A binder for this LTXXQ motif family protein has to complement a largely helical surface on which hydrocarbon and charge lie side by side. Covering the nonpolar side chains releases water, but burying their polar neighbors carries a cost unless the binder supplies partners of suitable charge and reach.

The target sequence is: MHLTPEQLEQVNSEVKRFATDLNLSSDQKEKLQTAFQDARGKLGDYMKDHPGITKADIVKEVSGQRDQIRKRVVNFLNPDQLKKWDSEIAKAKDFLGHHMA

The starting design, a 94-residue minibinder, is: SVEEAEEIAYEVFEEVAEEMGLSPKERSKALEFFAIRAEGELEKISEELREFERRFLEAFRRILERRGVKIASPLQLYLFLYMVFLINMEKMLQ

Computed backbone of the complex, before any changes:
């Protein structure tokens, strides 16, 4: 099953706008990259330690990783960038829920 | 190691996406979809998306197991896909 042409175009627009609208410096990109790398490491450690998992466990861990990434970005994004960060995540969830329900 | 699991998961995702004929843009969309599903969002999704999710997860599990990754629970697939999502976000910054 492929995404519809409309769904595909909307996702592509949001991705381009996310990267452009944040207007990240090279230093900010490196720090964000490190935040993603650290989240991946913690997720890997979690998976080693929790061979039997439930849906609630996944939700808790994944939401926790997103929270930790945000706690990192607060330290290097300016308030306008952080507002756009939160807005773009909220828009992505709203788009997927609205167009995929 | 974690690094090996990440590389395998990313390669398997790319193989499944290729098998299912997903363009690069559709692959990013799929990763966002699975990431949001893993956070417990999108509880009500269309039948078409439920079928896509089912087909993707079946192929993902099959190919992961072919690569020697033992899957004890289908729920673990969402964690692997979230790992791939994070890798994809990092690549998009470059």
């Amino acid at each position: 099953m492929h995404l519809t042409p409309e769904q595909l175009e909307q996702v592509n627009s949001e991705v381009k706008r996310f990267a452009t609208d944040l207007n990240l410096s090279s230093d900010q990109k490196e720090k964000l990259q490190t935040a993603f790398q650290d989240a991946r490491g913690k997720l890997g450690d979690y998976m080693k330690d929790h061979p039997g998992i439930t849906k609630a466990d996944i939700v808790k861990e994944v939401s926790g990783q997103r929270d930790q990434i945000r706690k990192r970005v607060v330290n290097f994004l300016n308030p306008d960038q952080l507002k756009k960060w939160d807005s773009e995540i909220a828009k992505a969830k709203d788009f997927l829920g609205h167009h995929m329900a | 190691s974690v690094e090996e699991a990440e590389e395998i998961a990313y390669e398997v995702f790319e193989e499944v996406a290729e098998e299912m004929g997903l363009s690069p843009k559709e692959r990013s969309k799929a990763l966002e979809f699975f990431a949001i599903r893993a956070e417990g969002e999108l509880e009500k999704i269309s039948e078409e998306l439920r079928e896509f999710e089912r087909r993707f997860l079946e192929a993902f599990r099959r190919i992961l197991e072919r690569r020697g990754v033992k899957i004890a629970s289908p729920l673990q697939l969402y964690l692997f896909l979230y790992m791939v999502f994070l890798i994809n976000m990092e690549k998009m910054l470059q």

Every structure and effect described here comes from calculation, and none from measurement.

## Mutant 1: Val2 and Ser73

The binder receives lysine in place of Val2, in helix 1, and asparagine in place of Ser73, in a loop. The starting design cannot be placed reliably on the target, so the old contacts are unknown. Predicted affinity rises sharply, and this mutant becomes the working design.

Lys2 rests against target Gly44, and Asn73 forms a hydrogen bond to the backbone of target Ile53. That bond may help fix the binder's position, although the effects of the two substitutions cannot be separated.

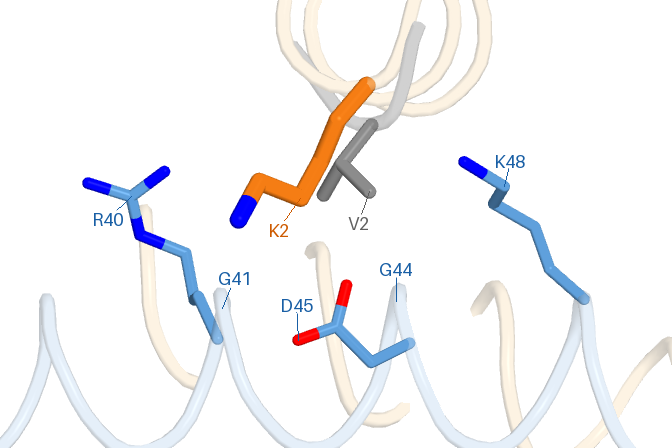
Lysine (orange) in place of Val2 (gray), with target residues in blue, including Gly44, Asp45 and Lys48. Here and below, any dashes link polar atoms that lie close in one sampled model; the text goes by what most predictions agree on, which may be fewer bonds.

## Mutant 2: Ile36

Helix 2 takes leucine in place of Ile36, which lies against target Ala92, Lys93 and Leu96. The modelled interaction gets stronger, and the substitution is kept.

Leu36 touches only Lys93. Elsewhere, binder Glu41 gains a salt bridge to target Arg66, while binder Met83 leaves target Arg40. Leucine branches farther from the backbone and suits a helix better, which may let its neighbors settle more favorably.

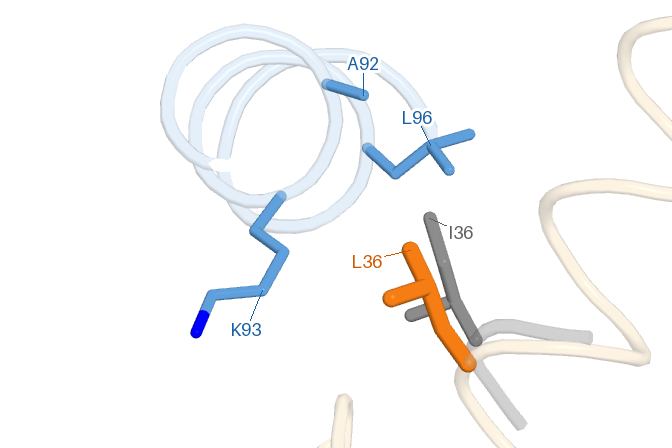
Leucine in place of Ile36, beside target Ala92, Lys93 and Leu96.

## Mutant 3: Asn73 and Leu79

This mutant has threonine in place of Asn73, the partner of the target's Ile53 backbone, and phenylalanine in place of Leu79, which meets target Tyr46, Met47 and Ile58 from helix 4. The modelled interface deteriorates greatly, and both are set aside.

Phe79 reaches farther, to target residues including Leu43 and Val62, but Thr73 merely grazes Pro51 and Ile53. Binder Lys2 also loses target Gly44. The missing hydrogen bond, crowding by the ring, or both could be responsible.

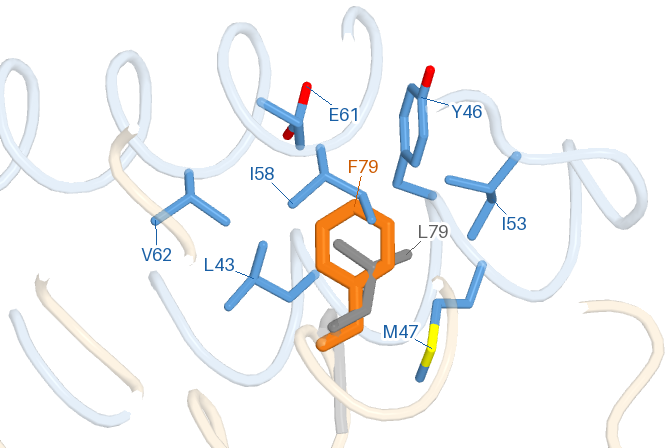
Phenylalanine in place of Leu79, among target Leu43, Tyr46, Met47, Ile58 and Val62.

## Mutant 4: Lys29 and Leu75

Tyrosine in place of Lys29, which brushes target Leu96 from helix 2, is paired with threonine in place of Leu75, which covers target Ile53, Thr54 and Lys55 from helix 4. Predicted affinity falls steeply, so the working design stands.

Tyr29 spreads over a nonpolar target patch including Val11, Phe95 and Leu96. Thr75 retains Lys55 and hydrogen-bonds to the Ile53 backbone, while binder Glu41 loses its bridge to target Arg66. The new contacts may not repay the loss of that bridge and of leucine's nonpolar bulk.

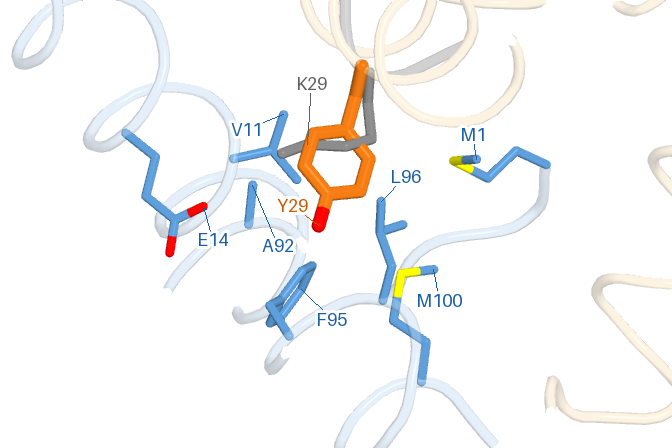
Tyrosine in place of Lys29, with target Met1, Val11, Phe95, Leu96 and Met100.

## Mutant 5: Glu41

A binder loop takes aspartate in place of Glu41, which forms salt bridges with target Arg66 and Lys93. The calculation strongly disfavors this substitution, and glutamate stays.

Asp41 keeps the same partners, so the contacts do not explain the result. A side chain shorter by one methylene may reach them only with poorer geometry.

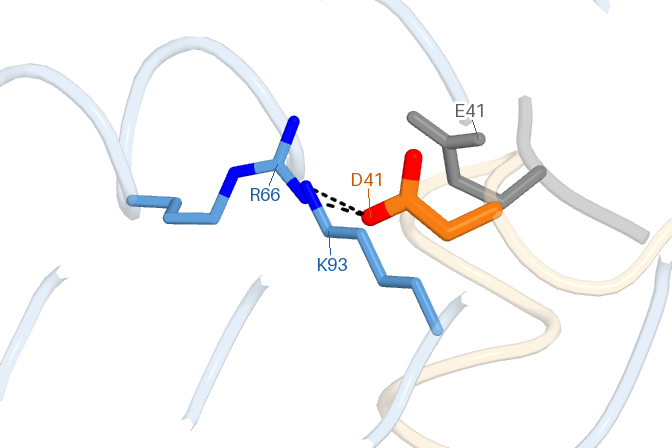
Aspartate in place of Glu41, with target Arg66 and Lys93.

## Mutant 6: Glu26

Lysine in place of Glu26 reverses a charge on helix 2, at a position with no consistent target contact. The modelled interaction gets much weaker, and the substitution is dropped.

The mutant has no dependable placement from which to read contacts. Added positive charge might disturb the binder's own helix or its approach to basic target residues, but this is conjecture.

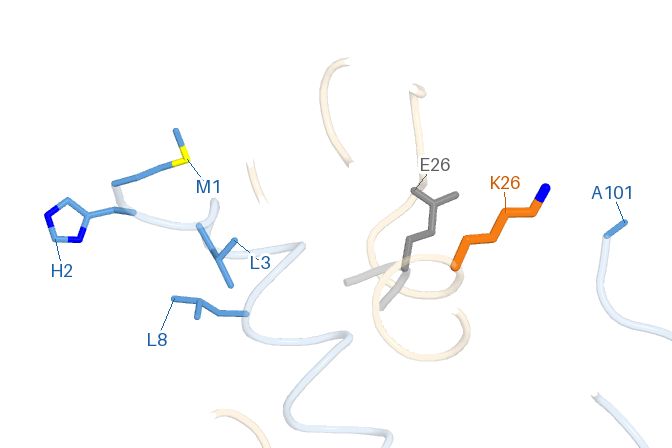
Lysine in place of Glu26, with target Met1, His2, Leu3 and Leu8.

## Mutant 7: Lys25 and Lys29

Helix 2 receives glutamate in place of Lys25, which has no regular target partner, and tyrosine in place of Lys29, which skims target Leu96. Predicted affinity decreases, and both lysines remain.

Glu25 meets target Asn12, and Tyr29 again covers the target patch around Val11 and Phe95. Both mutants carrying this tyrosine are disfavored, which casts doubt on it, although it is never tested alone.

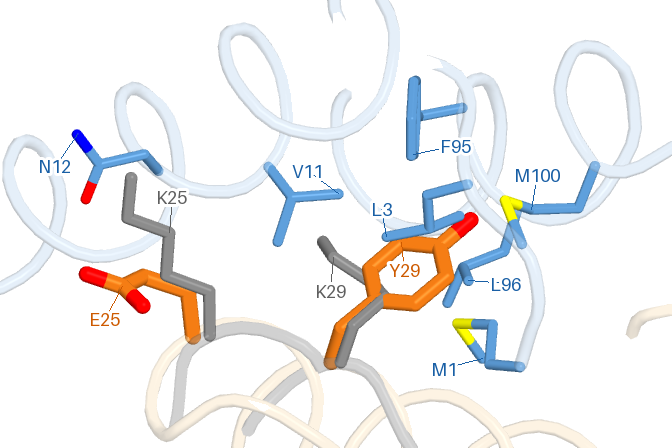
Tyrosine in place of Lys29 and glutamate in place of Lys25, near target Val11, Asn12, Phe95 and Leu96.

## Mutant 8: Leu42 and Asn73

Two loop positions change, with tyrosine in place of Leu42, which rests on target Leu96, and isoleucine in place of Asn73, which bonds to the target's Ile53 backbone. A large fall in predicted affinity follows, and neither is retained.

No reliable arrangement of the complex emerges. Isoleucine's side chain cannot form a hydrogen bond, and tyrosine may be too bulky for its site, so either could contribute.

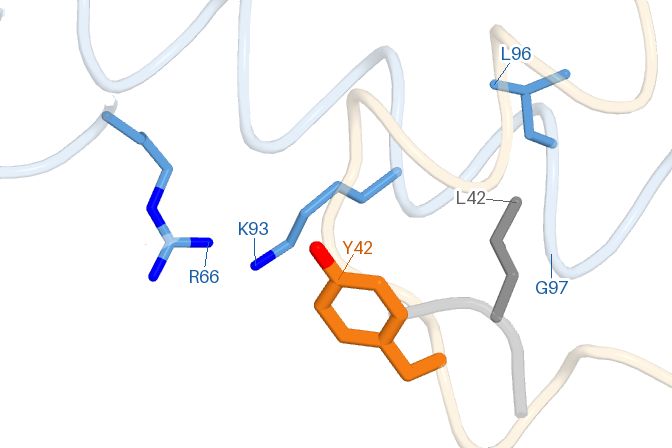
Tyrosine in place of Leu42, overlaid on the working design's pose, with target Arg66, Lys93, Leu96 and Gly97.

## Mutant 9: Tyr82

Phenylalanine in place of Tyr82 removes the hydroxyl from a helix 4 ring that sits against target Leu43 and Val62. The modelled interface deteriorates, so tyrosine is kept.

Phe82 holds those contacts and adds target Gln65. Meanwhile, target Arg66 exchanges binder Glu41 for binder Glu32 as its salt-bridge partner. The hydroxyl may help maintain the polar arrangement beside this nonpolar patch.

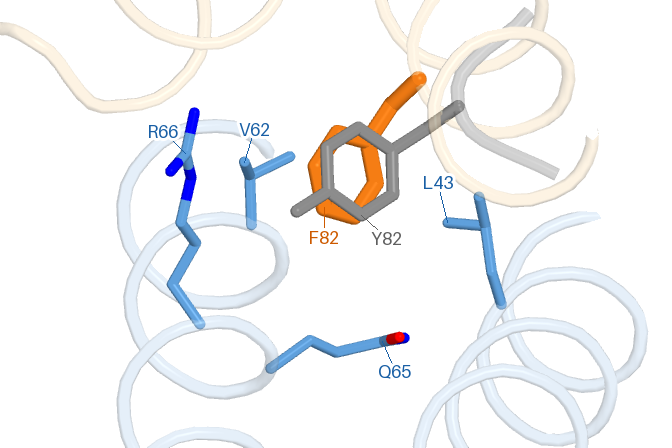
Phenylalanine in place of Tyr82, with target Leu43, Val62, Gln65 and Arg66.

## Mutant 10: Phe33 and Met92

Here the binder has tyrosine in place of Phe33, in light contact with target Leu96 from helix 2, and valine in place of Met92, which meets target Val15 from helix 4. The pair is disfavored by the calculation and is not carried forward.

Tyr33 makes no lasting target contact, while Val92 still touches Val15. Valine's shorter reach and lower helix propensity may matter, as may the added hydroxyl, but the contacts do not single out a cause.

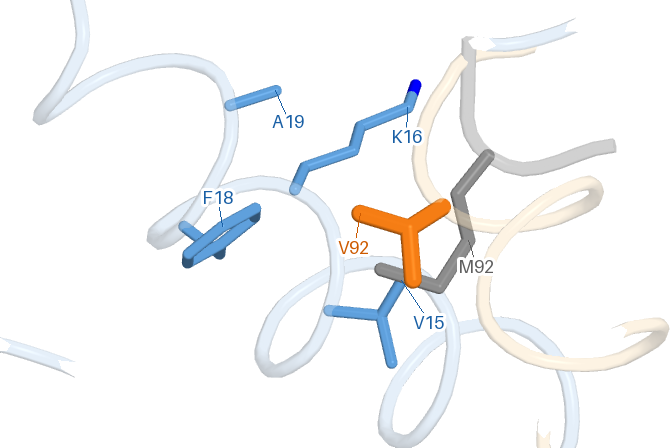
Valine in place of Met92, near target Val15, Lys16, Phe18 and Ala19.

## Mutant 11: Lys2 and Phe80

Valine in place of Lys2 restores the starting residue, removing a side chain that touches target Gly44 and pairs with Asp45. With it comes tyrosine in place of Phe80, which contacts target Met47 from helix 4. Predicted affinity increases, and both enter the working design.

Val2 lies against target Gly44 and Lys48, and Tyr80 stays on Met47. The Asp45 salt bridge is evidently dispensable here. The gain could reflect a snugger valine or a more polar ring edge facing water.

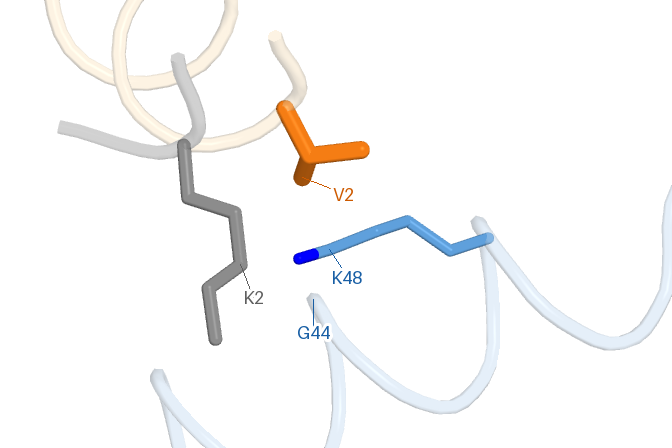
Valine in place of Lys2, with the previous binder overlaid on the new pose beside target Gly44 and Lys48.

## Mutant 12: Glu39

Helix 2 takes histidine in place of Glu39, which lies along target Arg66 and forms a salt bridge with it. The modelled interaction becomes far weaker, leaving the working design as it is.

His39 touches target Val62, Ser63 and Arg66 without the salt bridge, and binder Leu86 loses target Phe36. A mostly neutral ring is probably a poor replacement for a carboxylate beside arginine.

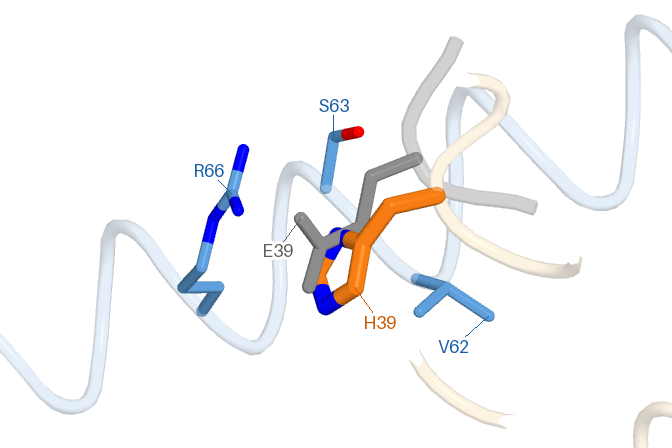
Histidine in place of Glu39, with target Val62, Ser63 and Arg66.

## Mutant 13: Met83 and Ile87

Helix 4 receives lysine in place of Met83, which touches target Leu43, and arginine in place of Ile87, which touches target Arg40. Predicted affinity is essentially unchanged, and the pair is not adopted.

Lys83 contacts both target residues, and Arg87 remains against Arg40. Their hydrocarbon stems may preserve the packing while their charged tips reach water.

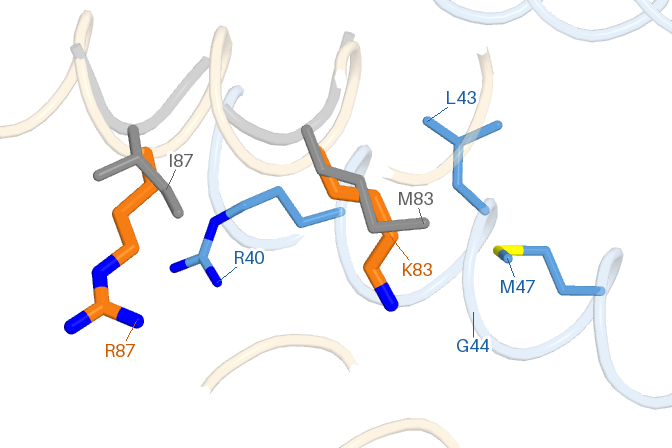
Lysine in place of Met83 and arginine in place of Ile87, with target Arg40, Leu43, Gly44 and Met47.

## Mutant 14: Leu86

Isoleucine in place of Leu86 moves a methyl branch in a helix 4 side chain nestled against target Phe36, Ala39 and Arg40. Predicted affinity decreases sharply, and leucine stays.

Ile86 has the same neighbors, and binder Glu90 even gains a hydrogen bond to target Gln33, so the contacts leave the loss unexplained. Branching next to the backbone may fit this helical site poorly.

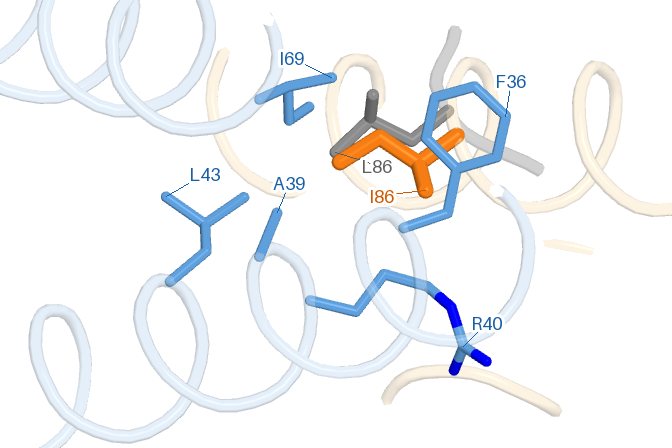
Isoleucine in place of Leu86, among target Phe36, Ala39, Arg40, Leu43 and Ile69.

## Mutant 15: Leu36 and Glu39

This mutant combines methionine in place of Leu36, which rests on target Ala92 and Lys93, with valine in place of Glu39, a salt-bridge partner of target Arg66. The modelled interface deteriorates severely, and neither substitution is kept.

Met36 retains leucine's contacts, while Val39 touches target Val62, Ser63 and Arg66 but offers no charge. Binder Glu41 loses its bridge to target Lys93, and binder Leu86 leaves target Phe36. As with histidine, the missing carboxylate is a plausible cause, though methionine may contribute.

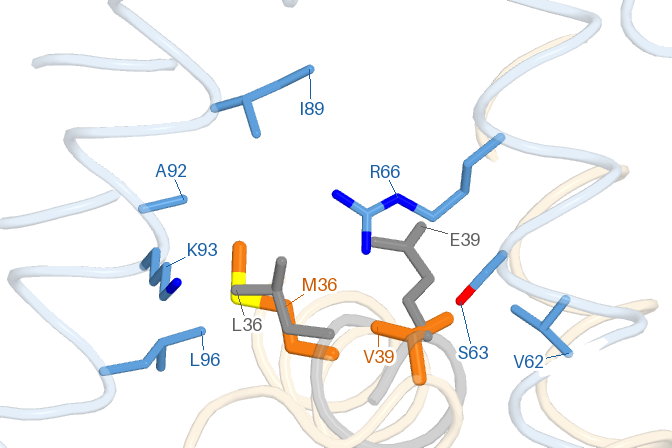
Valine in place of Glu39 and methionine in place of Leu36, with target Val62, Ser63, Arg66, Ala92 and Lys93.

## Mutant 16: Ser46

A loop takes aspartate in place of Ser46, which only grazes target Met100. The modelled interaction gets weaker, so serine remains.

Asp46 makes the same faint contact, but binder Glu39 no longer lies closely against target Arg66. The new charge may act indirectly by shifting the loop.

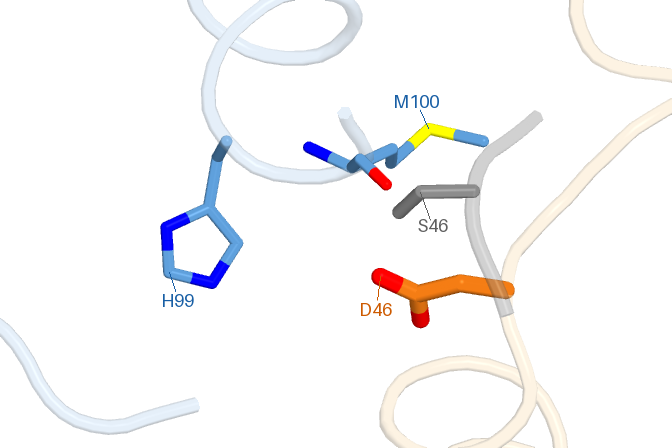
Aspartate in place of Ser46, near target His99 and Met100.

## The resulting design

Mutant 11 is the best of the series, with a confidently modelled interface and a predicted affinity far above that of the start. It carries leucine in place of Ile36, asparagine in place of Ser73 and tyrosine in place of Phe80.

Its sequence is: SVEEAEEIAYEVFEEVAEEMGLSPKERSKALEFFALRAEGELEKISEELREFERRFLEAFRRILERRGVKIANPLQLYLYLYMVFLINMEKMLQ

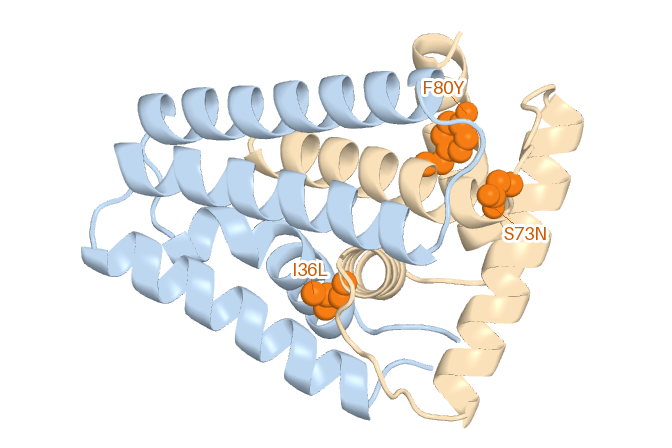
The whole final complex, with the target pale blue, the binder pale orange and the side chains that differ from the start as orange spheres.

The predictions favor a binder that lays a long, mostly nonpolar helical face across this target. In helix 4, Leu75, Leu79, Tyr80 and Tyr82 cover the region of target Leu43, Met47, Ile53, Ile58 and Val62. Binder Leu86, Met89, Met92 and Leu93 extend the face toward target Phe36, Phe18 and Val15. Shape and fine chemistry both count, with leucine preferred to isoleucine at binder positions 36 and 86, and tyrosine to phenylalanine at 82. Positions 83 and 87 tolerate long basic side chains.

Beside this face, the calculation favors glutamates at binder positions 39 and 41 for target Arg66, the latter also reaching Lys93. The favored designs also keep Asn73 bonded to the target's Ile53 backbone, although that residue is never varied alone. The predictions argue against shortening Glu41, removing the charge of Glu39, reversing that of Glu26 or adding an acid at position 46. They give no support to aromatic rings at binder positions 29, 42 or 79, each tried only alongside another substitution, even where the ring touches more of the target.